# A nanobody against a Bifidobacteriaceae phenazine biosynthesis protein

The surface that this nanobody covered on a phenazine biosynthesis protein from Bifidobacteriaceae was built from helices, strands and loops. It mixed aromatic and aliphatic side chains with acidic groups and exposed backbone. All structures and changes in binding described here were computed from predicted interfaces, not measured.

Target sequence: MNASSNTSPSSPSDNKTSFTNPTGDASQAEVNRRTVERFLASGHGDALLHRHELFCTDAISGLWTTDSGAPAYAQGRDNIAKYDVWSSQHFPDWEWFNVHIWTTDDPDWLWAEADGRGTVILPGHDPVHYENHFLYSFEMRDGLIAREREFMNPVIEMKALGLDTPTIDLGDFPQA

Starting nanobody: EVQLVESGGGLVQAGGSLRLSCVASGIFNGLYMQAWYRQPPGNERDWVATIFGGKGSYADSVKGRFTVSRDNAKNTLYLQMNSLEPEDTATYYCWDLAGDIWGQGTLVTVSS

In silico complex, binder last:
């Protein structure tokens, strides 16, 4: 398994953030941020088919916003690679945009906000344009992703696919 | 290894009813947005029904006749098929979006 380098050769000096790791490990925080940036730049195509290389061999990647209340996830880099092949076929032009990555006091724990868009191709349905809003948390180990958790709005996805959704009536809810 | 196993298919006369089941087995890492598809003989696989948040969504051809439901305690997805028509003859498959898992299918034959 290849870990990310702790140095960024040829990279410009980045003076846009004053964040420093409280433990003095700024290079680990920079490596981890770069890995998360690569993840969010790997929404389709060849980049997606190699995205599994950003993960630890025993990593977890999946969706935490489910109708069961339990996460749905791939366990292990090899299974993540299989899911990414599936994603490349069913979301062939997926991309994240409006990306913001938030470092924390723990250099191995990052959050990201992003919007996402693409075409969804599923059996028995016409292709449909789909956009959503995402939060991600990343737990890192040795410059690789050990756990990636996706939180999104499943109602948006259901509506894009033409599925019935429950109606929430807030008509009695107090207004400001 | 995670598997989805469909059951409950068979031969039924037009106007009859069947209930299909799909049970997840093995090491299973959760489910998200489960669906039923069907493949009529010699045709492409068509979407039938999807369940999310306890609410079913249906293809127009089955709306009012089919009901999808899930029993989370049994990790089982159901399709109740009423008022069956010969056009409902197909192999029925369950599918889970999050795991990209298909079952092996169960054959439903509706005789006129």
């Amino acid at each position: 398994m290849n870990a990310s380098s702790n140095t960024s050769p040829s990279s410009p000096s980045d003076n846009k953030t004053s964040f420093t790791n409280p433990t003095g490990d700024a290079s680990q925080a920079e490596v981890n941020r770069r890995t998360v940036e690569r993840f969010l730049a790997s929404g389709h195509g060849d980049a997606l088919l190699h995205r599994h290389e950003l993960f630890c061999t025993d990593a977890i990647s999946g969706l935490w916003t489910t109708d069961s209340g339990a996460p749905a996830y791939a366990q292990g880099r090899d299974n993540i690679a299989k899911y990414d092949v599936w994603s490349s076929q069913h979301f062939p032009d997926w991309e994240w945009f409006n990306v913001h990555i938030w470092t924390t006091d723990d250099p191995d724990w990052l959050w990201a906000e992003a919007d996402g868009r693409g075409t969804v191709i599923l059996p028995g349905h016409d292709p449909v344009h789909y956009e959503n809003h995402f939060l991600y948390s990343f737990e890192m180990r040795d410059g690789l992703i050990a756990r990636e958790r996706e939180f999104m709005n499943p109602v948006i996805e259901m509506k894009a696919l033409g599925l019935d959704t429950p109606t929430i009536d807030l008509g009695d809810f107090p207004q400001a | 290894e995670v598997q989805l196993v469909e059951s409950g298919g068979g031969l039924v006369q037009a106007g009859g009813s069947l209930r299909l089941s799909c049970v997840a087995s093995g090491i299973f890492n959760g489910l998200y947005m489960q669906a039923w598809y069907r493949q009529p003989p010699g045709n492409e696989r068509d979407w039938v029904a999807t369940i999310f948040g306890g609410k079913g969504s249906y293809a127009d051809s089955v709306k009012g006749r089919f009901t999808v439901s899930r029993d989370n305690a049994k990790n089982t997805l159901y399709l109740q098929m009423n008022s069956l028509e010969p056009e409902d003859t197909a192999t029925y498959y369950c599918w889970d979006l999050a795991g990209d898992i298909w079952g092996q299918g169960t054959l439903v034959t509706v005789s006129s």

Residues are numbered sequentially along each chain, not by an antibody scheme. At the start, the binder's CDR1 loop reached from target Tyr73 to Leu163, CDR2 lay by target Asp67 and Met158, and CDR3 met target Trp86 and Leu122. Each candidate was made from the best design so far, the incumbent, and compared with it.

## Asp100→Asn

Binder Asp100, in CDR3, rested against target Trp86 and formed a hydrogen bond with it. The first candidate replaced this acid with its amide.

It outperformed the starting design in silico and became the incumbent. Asn100 kept the interactions with target Trp86 and also touched and hydrogen-bonded to target His90, while binder Ile27 and Phe28 gained contacts. An amide can donate as well as accept hydrogen bonds, which may have suited these neighbours.

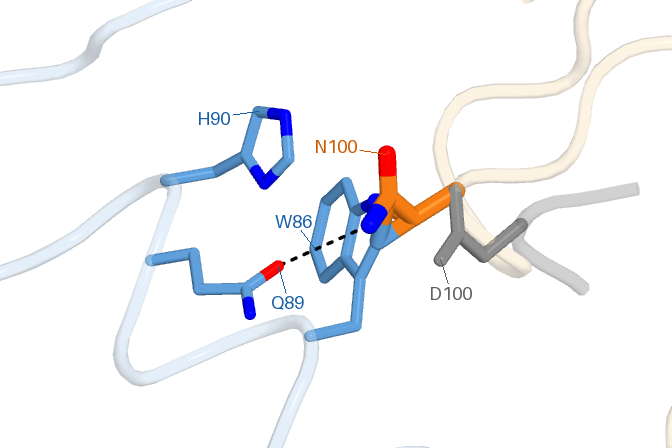
Asp100→Asn, with the old side chain in gray, the new one in orange, and target Trp86, Gln89 and His90 in blue. Only one of the repeated predictions is pictured each time, with dashes for its possible hydrogen bonds; only those that persist from model to model count as bonds in the text.

## Phe52→His, Gly53→Phe and Ser57→Thr

These CDR2 mutations came together. Binder Phe52 had lain against target Asp67, Pro154 and Met158, the Gly53 backbone had hydrogen-bonded to that aspartate, and Ser57 had grazed target Leu163 and Asp164.

In silico, the candidate outperformed the incumbent by a wide margin, and all three mutations were kept. The pose shifted: His52 hydrogen-bonded to target Glu157, Phe53 covered target Asp67, Pro154, Glu157 and Met158, and Thr57 met target Gly124. Moving the phenyl ring along one position plausibly preserved nonpolar packing while giving the glutamate a polar partner, although no mutation could be credited alone.

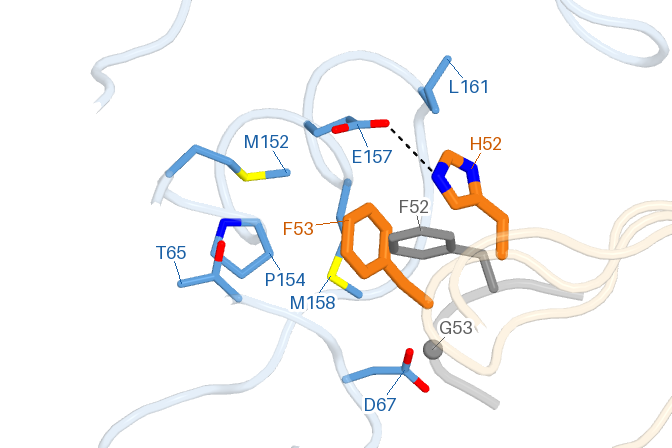
Phe52→His and Gly53→Phe near target Asp67, Pro154, Glu157 and Met158, with the old binder laid onto the new pose.

## Gly30→Asp

In CDR1, binder Gly30 made a backbone-to-backbone hydrogen bond with target Pro71. Aspartate added a short, charged side chain.

This candidate underperformed in silico and was set aside. Asp30 hydrogen-bonded to target Ser68 and touched target Ala70, but the backbone bond disappeared, as did the bond from binder Asn29 to target Tyr73. The new contacts apparently did not repay the loss of main-chain pairing.

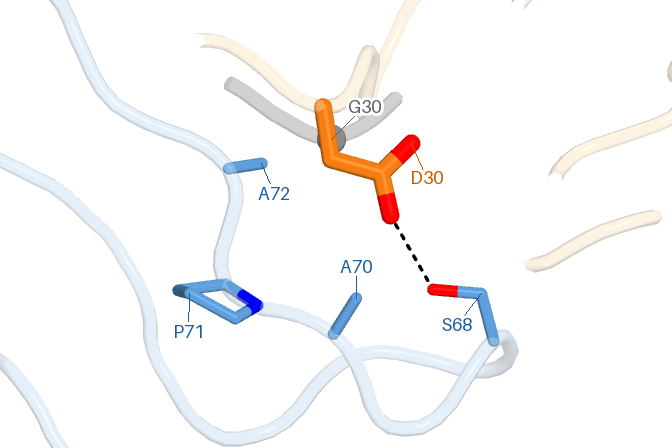
Gly30→Asp beside target Ser68, Ala70, Pro71 and Ala72.

## Gly30→Leu

The same binder glycine, still paired with target Pro71, next became a nonpolar leucine.

The incumbent stayed, since leucine also underperformed in silico. Leu30 found no lasting contact, and the backbone bond was again lost. The shared result for such different side chains suggested that glycine's small size or conformational freedom mattered.

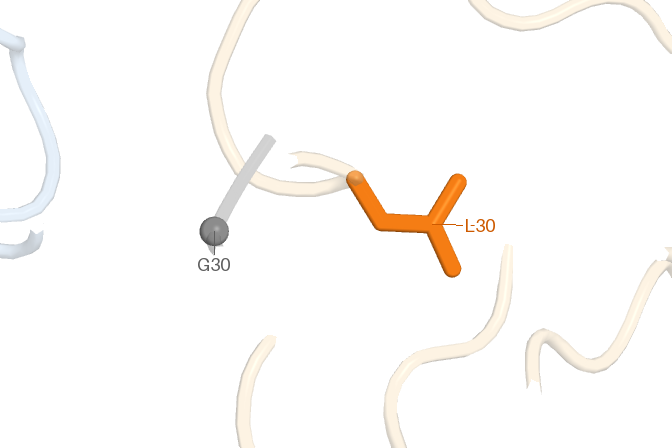
Gly30→Leu, with the old binder laid onto the new pose and no target residue near enough to draw.

## Phe53→Tyr

This mutation added a hydroxyl to the CDR2 ring that covered target Asp67, Pro154, Glu157 and Met158.

The two designs performed about equally in silico, and Phe53 was retained. Tyr53 kept that packing, reached target Leu163 and hydrogen-bonded to target Glu157, but binder His52 lost its own bond to the glutamate. One polar partner seemed simply to have replaced another.

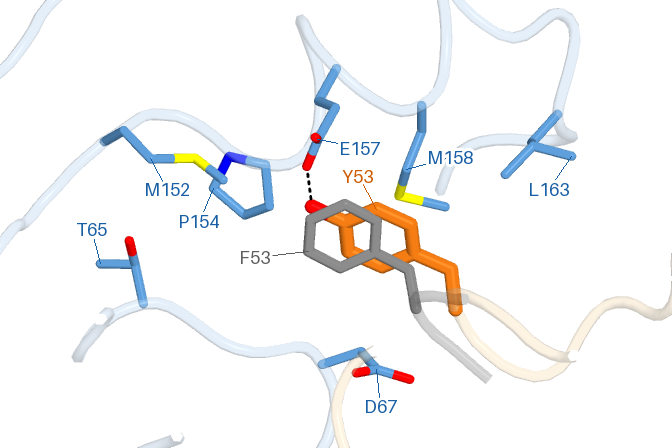
Phe53→Tyr among target Asp67, Pro154, Glu157, Met158 and Leu163.

## Leu97→Gly

Binder Leu97, in CDR3, sat against the rings of target Tyr83 and Trp86. Glycine removed its side chain.

The candidate underperformed severely in silico and was discarded. Gly97 held no steady contact, and binder Ile27, Asn29 and Thr57 lost interactions too. Covering those aromatic rings was probably a major source of predicted affinity, though added loop flexibility may also have hurt.

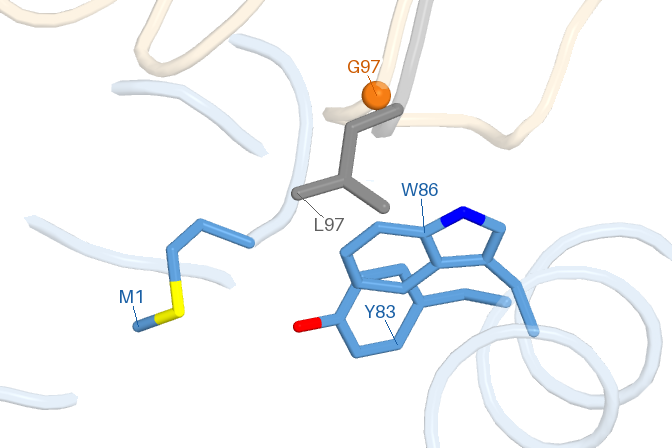
Leu97→Gly next to target Tyr83 and Trp86.

## Asn29→Leu

Binder Asn29, in CDR1, leaned on target Tyr73 and hydrogen-bonded to its backbone. Leucine offered a similar shape without polar atoms.

In silico it underperformed, so asparagine remained. Leu29 only brushed target Tyr73, consistent with an amide suiting exposed backbone better than a hydrocarbon.

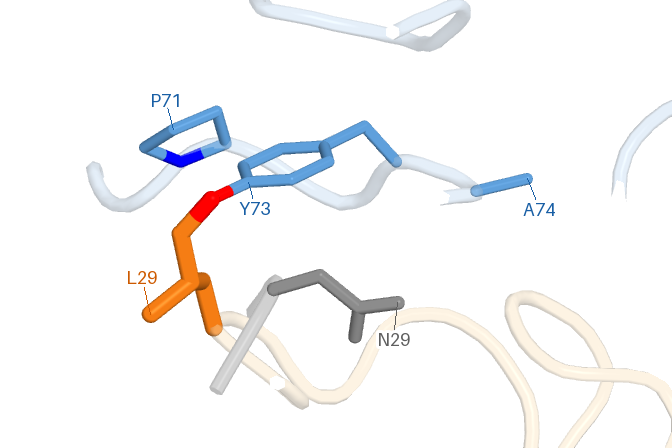
Asn29→Leu alongside target Pro71, Tyr73 and Ala74.

## Met33→Tyr

The flexible binder Met33, in CDR1, touched target Trp86 and Leu122. Tyrosine put a rigid ring in its place.

This candidate outperformed the incumbent in silico and succeeded it. Tyr33 itself packed only against target Leu122, but binder Tyr32 gained target Thr66 and Ala72 while losing its hydrogen bond to target Glu157, and binder His52 reached target Leu163. The benefit may have come from how the neighbours settled, as the ring's own contacts did not explain it.

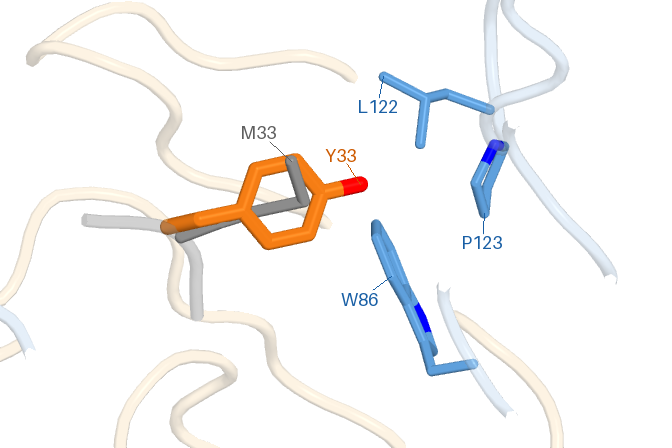
Met33→Tyr with target Trp86, Leu122 and Pro123.

## Leu97→Tyr

Binder Leu97, still against target Tyr83 and Trp86, was exchanged for an aromatic residue.

The result in silico was roughly a tie, and leucine stayed. Tyr97 kept target Tyr83 but traded target Trp86 for Ala72. Taken with the glycine result, this implied a need for nonpolar bulk, with some latitude in shape.

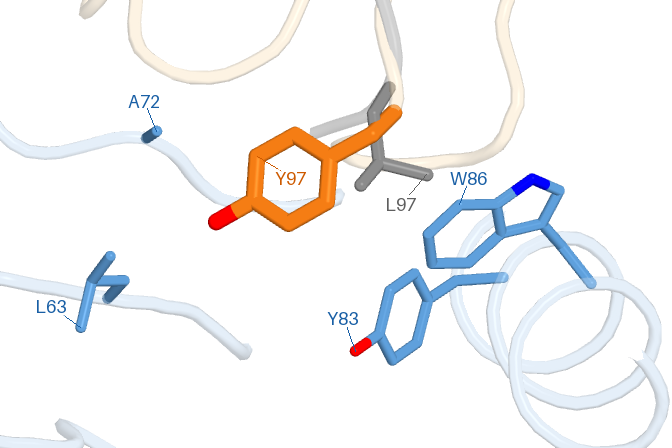
Leu97→Tyr near target Leu63, Ala72, Tyr83 and Trp86.

## Tyr33→Trp

Binder Tyr33, resting on target Leu122, was enlarged to tryptophan.

The larger ring underperformed in silico and was not kept. Trp33 touched target Trp86 and Phe91 as well as Leu122, yet binder Thr57 left target Gly124 and His125, and binder Ala98 left target Ala72. The indole may have won local contact by wedging other parts of the interface apart.

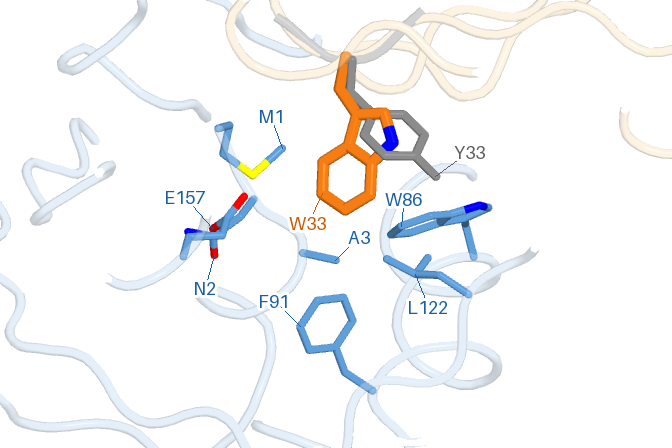
Tyr33→Trp among target Trp86, Phe91, Leu122 and Glu157.

## Tyr33→Leu

A shorter, branched side chain then replaced the same binder tyrosine against target Leu122.

Leucine underperformed by a large margin in silico, leaving Tyr33 in place. Leu33 made no persistent contact, and binder Tyr32 gave up target Thr66 and Ala72 to bond with target Glu157 again. Methionine, tyrosine and tryptophan had all reached target Leu122, so leucine was probably too short.

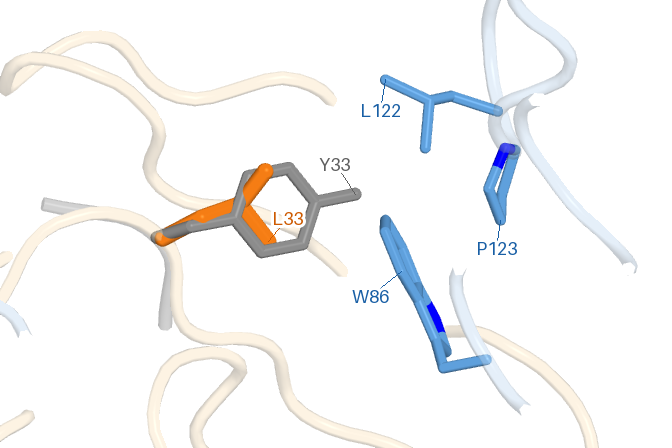
Tyr33→Leu with target Trp86, Leu122 and Pro123.

## Leu31→Pro

Binder Leu31, in CDR1, made only glancing contact with target Asp67. Proline introduced a ring that restricts the backbone.

Performance in silico was essentially unchanged, and the incumbent stood. Pro31 met target Ser68, while binder Tyr32 exchanged its contact with target Thr66 for a hydrogen bond to target Glu157. The side chain at this position appeared to matter little.

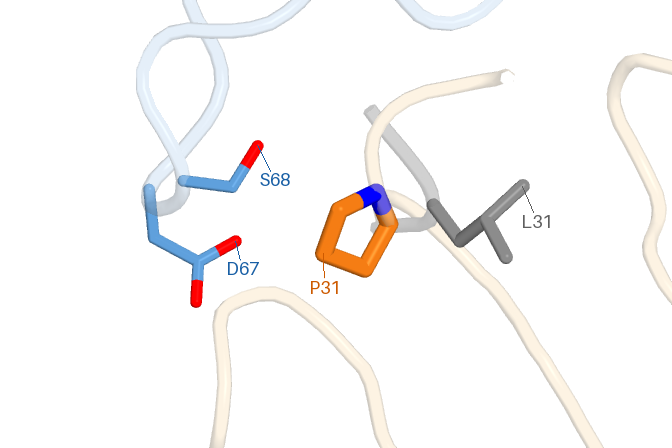
Leu31→Pro beside target Asp67 and Ser68.

## Gly30→Ala, Tyr32→Gln and His52→Phe

This candidate altered both CDR1 and CDR2. Binder Gly30 had paired with target Pro71, Tyr32 had covered target Leu63, Thr66 and Ala72, and His52 had hydrogen-bonded to target Glu157 and touched target Leu163.

It underperformed heavily in silico and was dropped. Ala30 lost the backbone bond, and Gln32 merely skimmed target Leu63 and Ala72. Phe52 packed against target Glu157, Met158, Leu161 and Leu163 without a hydrogen bond, while binder Phe53 lost part of its footing. Any of these losses could have contributed.

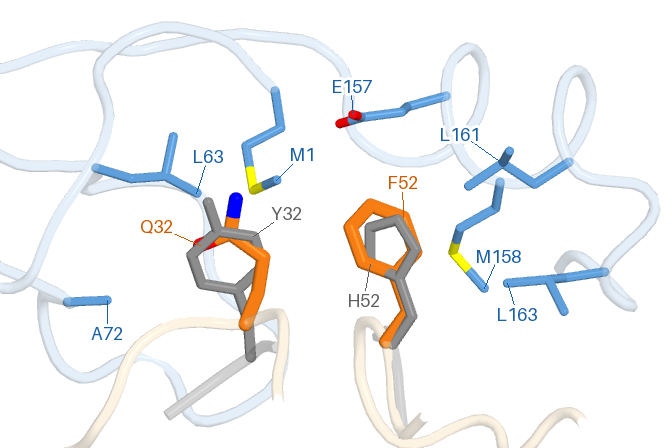
His52→Phe and Tyr32→Gln near target Leu63, Ala72, Glu157, Met158 and Leu163.

## Asn29→Ile, Thr57→Trp and Ala98→Trp

Each CDR received a mutation. Binder Asn29 had touched target Tyr73, Thr57 had lain on target Gly124 and His125, and Ala98 had fitted against target Ala72 and Tyr73.

In silico, the combination greatly underperformed the incumbent, which was retained. Ile29 moved to target Ala70 and Pro71, Trp57 hydrogen-bonded to target His125, and Trp98 spread over target Gly62, Ala72, Tyr73, Ala74 and Tyr83. Binder Tyr32 and His52 lost packing, however, so the added bulk may have disturbed the existing fit. The individual effects could not be separated.

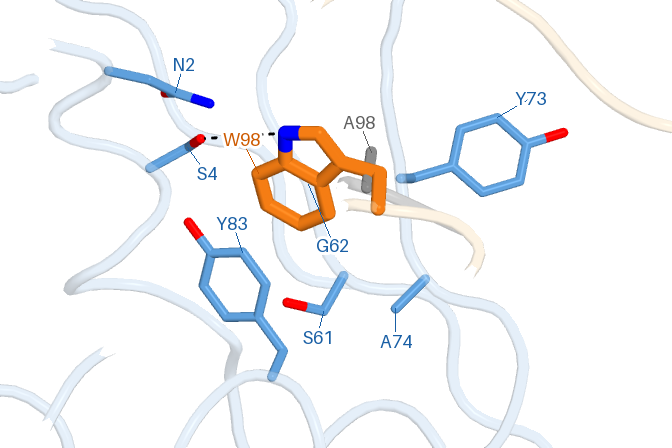
Ala98→Trp among target Gly62, Tyr73, Ala74 and Tyr83.

## Ile27→Leu, Asn29→Ser and Tyr33→Ile

These mutations all fell in CDR1, where binder Ile27 had no regular partner, Asn29 touched target Tyr73, and Tyr33 touched target Leu122.

The candidate strongly underperformed in silico and was not carried forward. Leu27 gained target Gln75, but Ser29 made only faint contacts, Ile33 held none, and binder Phe53 left target Leu63 and Met152. The pattern recalled the earlier leucines at positions 29 and 33, without isolating a cause.

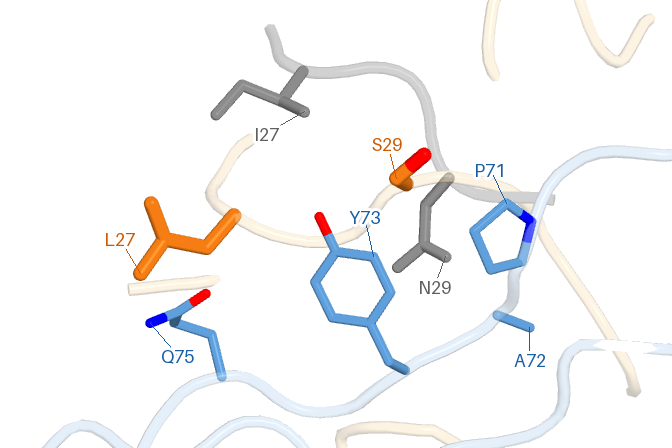
Asn29→Ser and Ile27→Leu along target Pro71, Ala72, Tyr73 and Gln75.

## The final design and the target's preferences

The best design carried Met33→Tyr, Phe52→His, Gly53→Phe, Ser57→Thr and Asp100→Asn. It far outperformed the starting nanobody in silico, and its interface was predicted with confidence.

Final sequence: EVQLVESGGGLVQAGGSLRLSCVASGIFNGLYYQAWYRQPPGNERDWVATIHFGKGTYADSVKGRFTVSRDNAKNTLYLQMNSLEPEDTATYYCWDLAGNIWGQGTLVTVSS

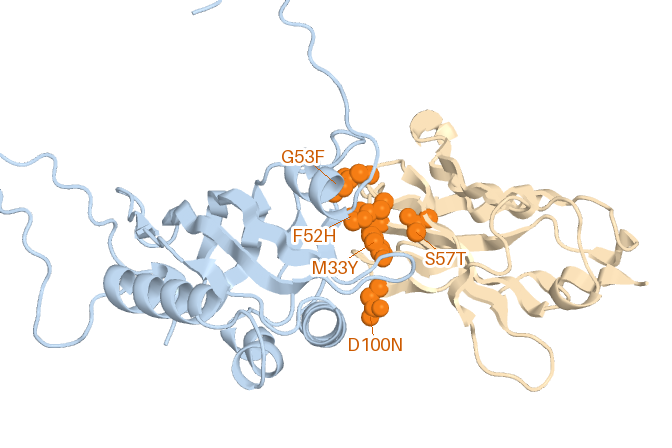
The final complex, with the target in pale blue, the binder in pale orange and the mutated side chains as orange spheres.

In CDR2, the predictions favored phenylalanine or tyrosine at binder position 53, over target Pro154 and Met158, with a hydrogen-bond donor for target Glu157. His52, Phe53 and Thr57 earned their places as a group. In CDR3, they favored leucine or tyrosine at 97 against target Tyr83, and asparagine over aspartate at 100, although that residue ended up beside target Lys82, away from its earlier partners. In CDR1, they favored Asn29 by target Tyr73, Gly30 paired with target Pro71, and Tyr33 reaching target Leu122. Binder Tyr32 covered target Leu63 but was never tested alone.

The changes to avoid, by these predictions, were adding a side chain at binder position 30, removing the one at 97, placing leucine at 29, and using either a short branched residue or tryptophan at 33. Extra bulk brought no predicted benefit when its new contacts came at the expense of the surrounding fit.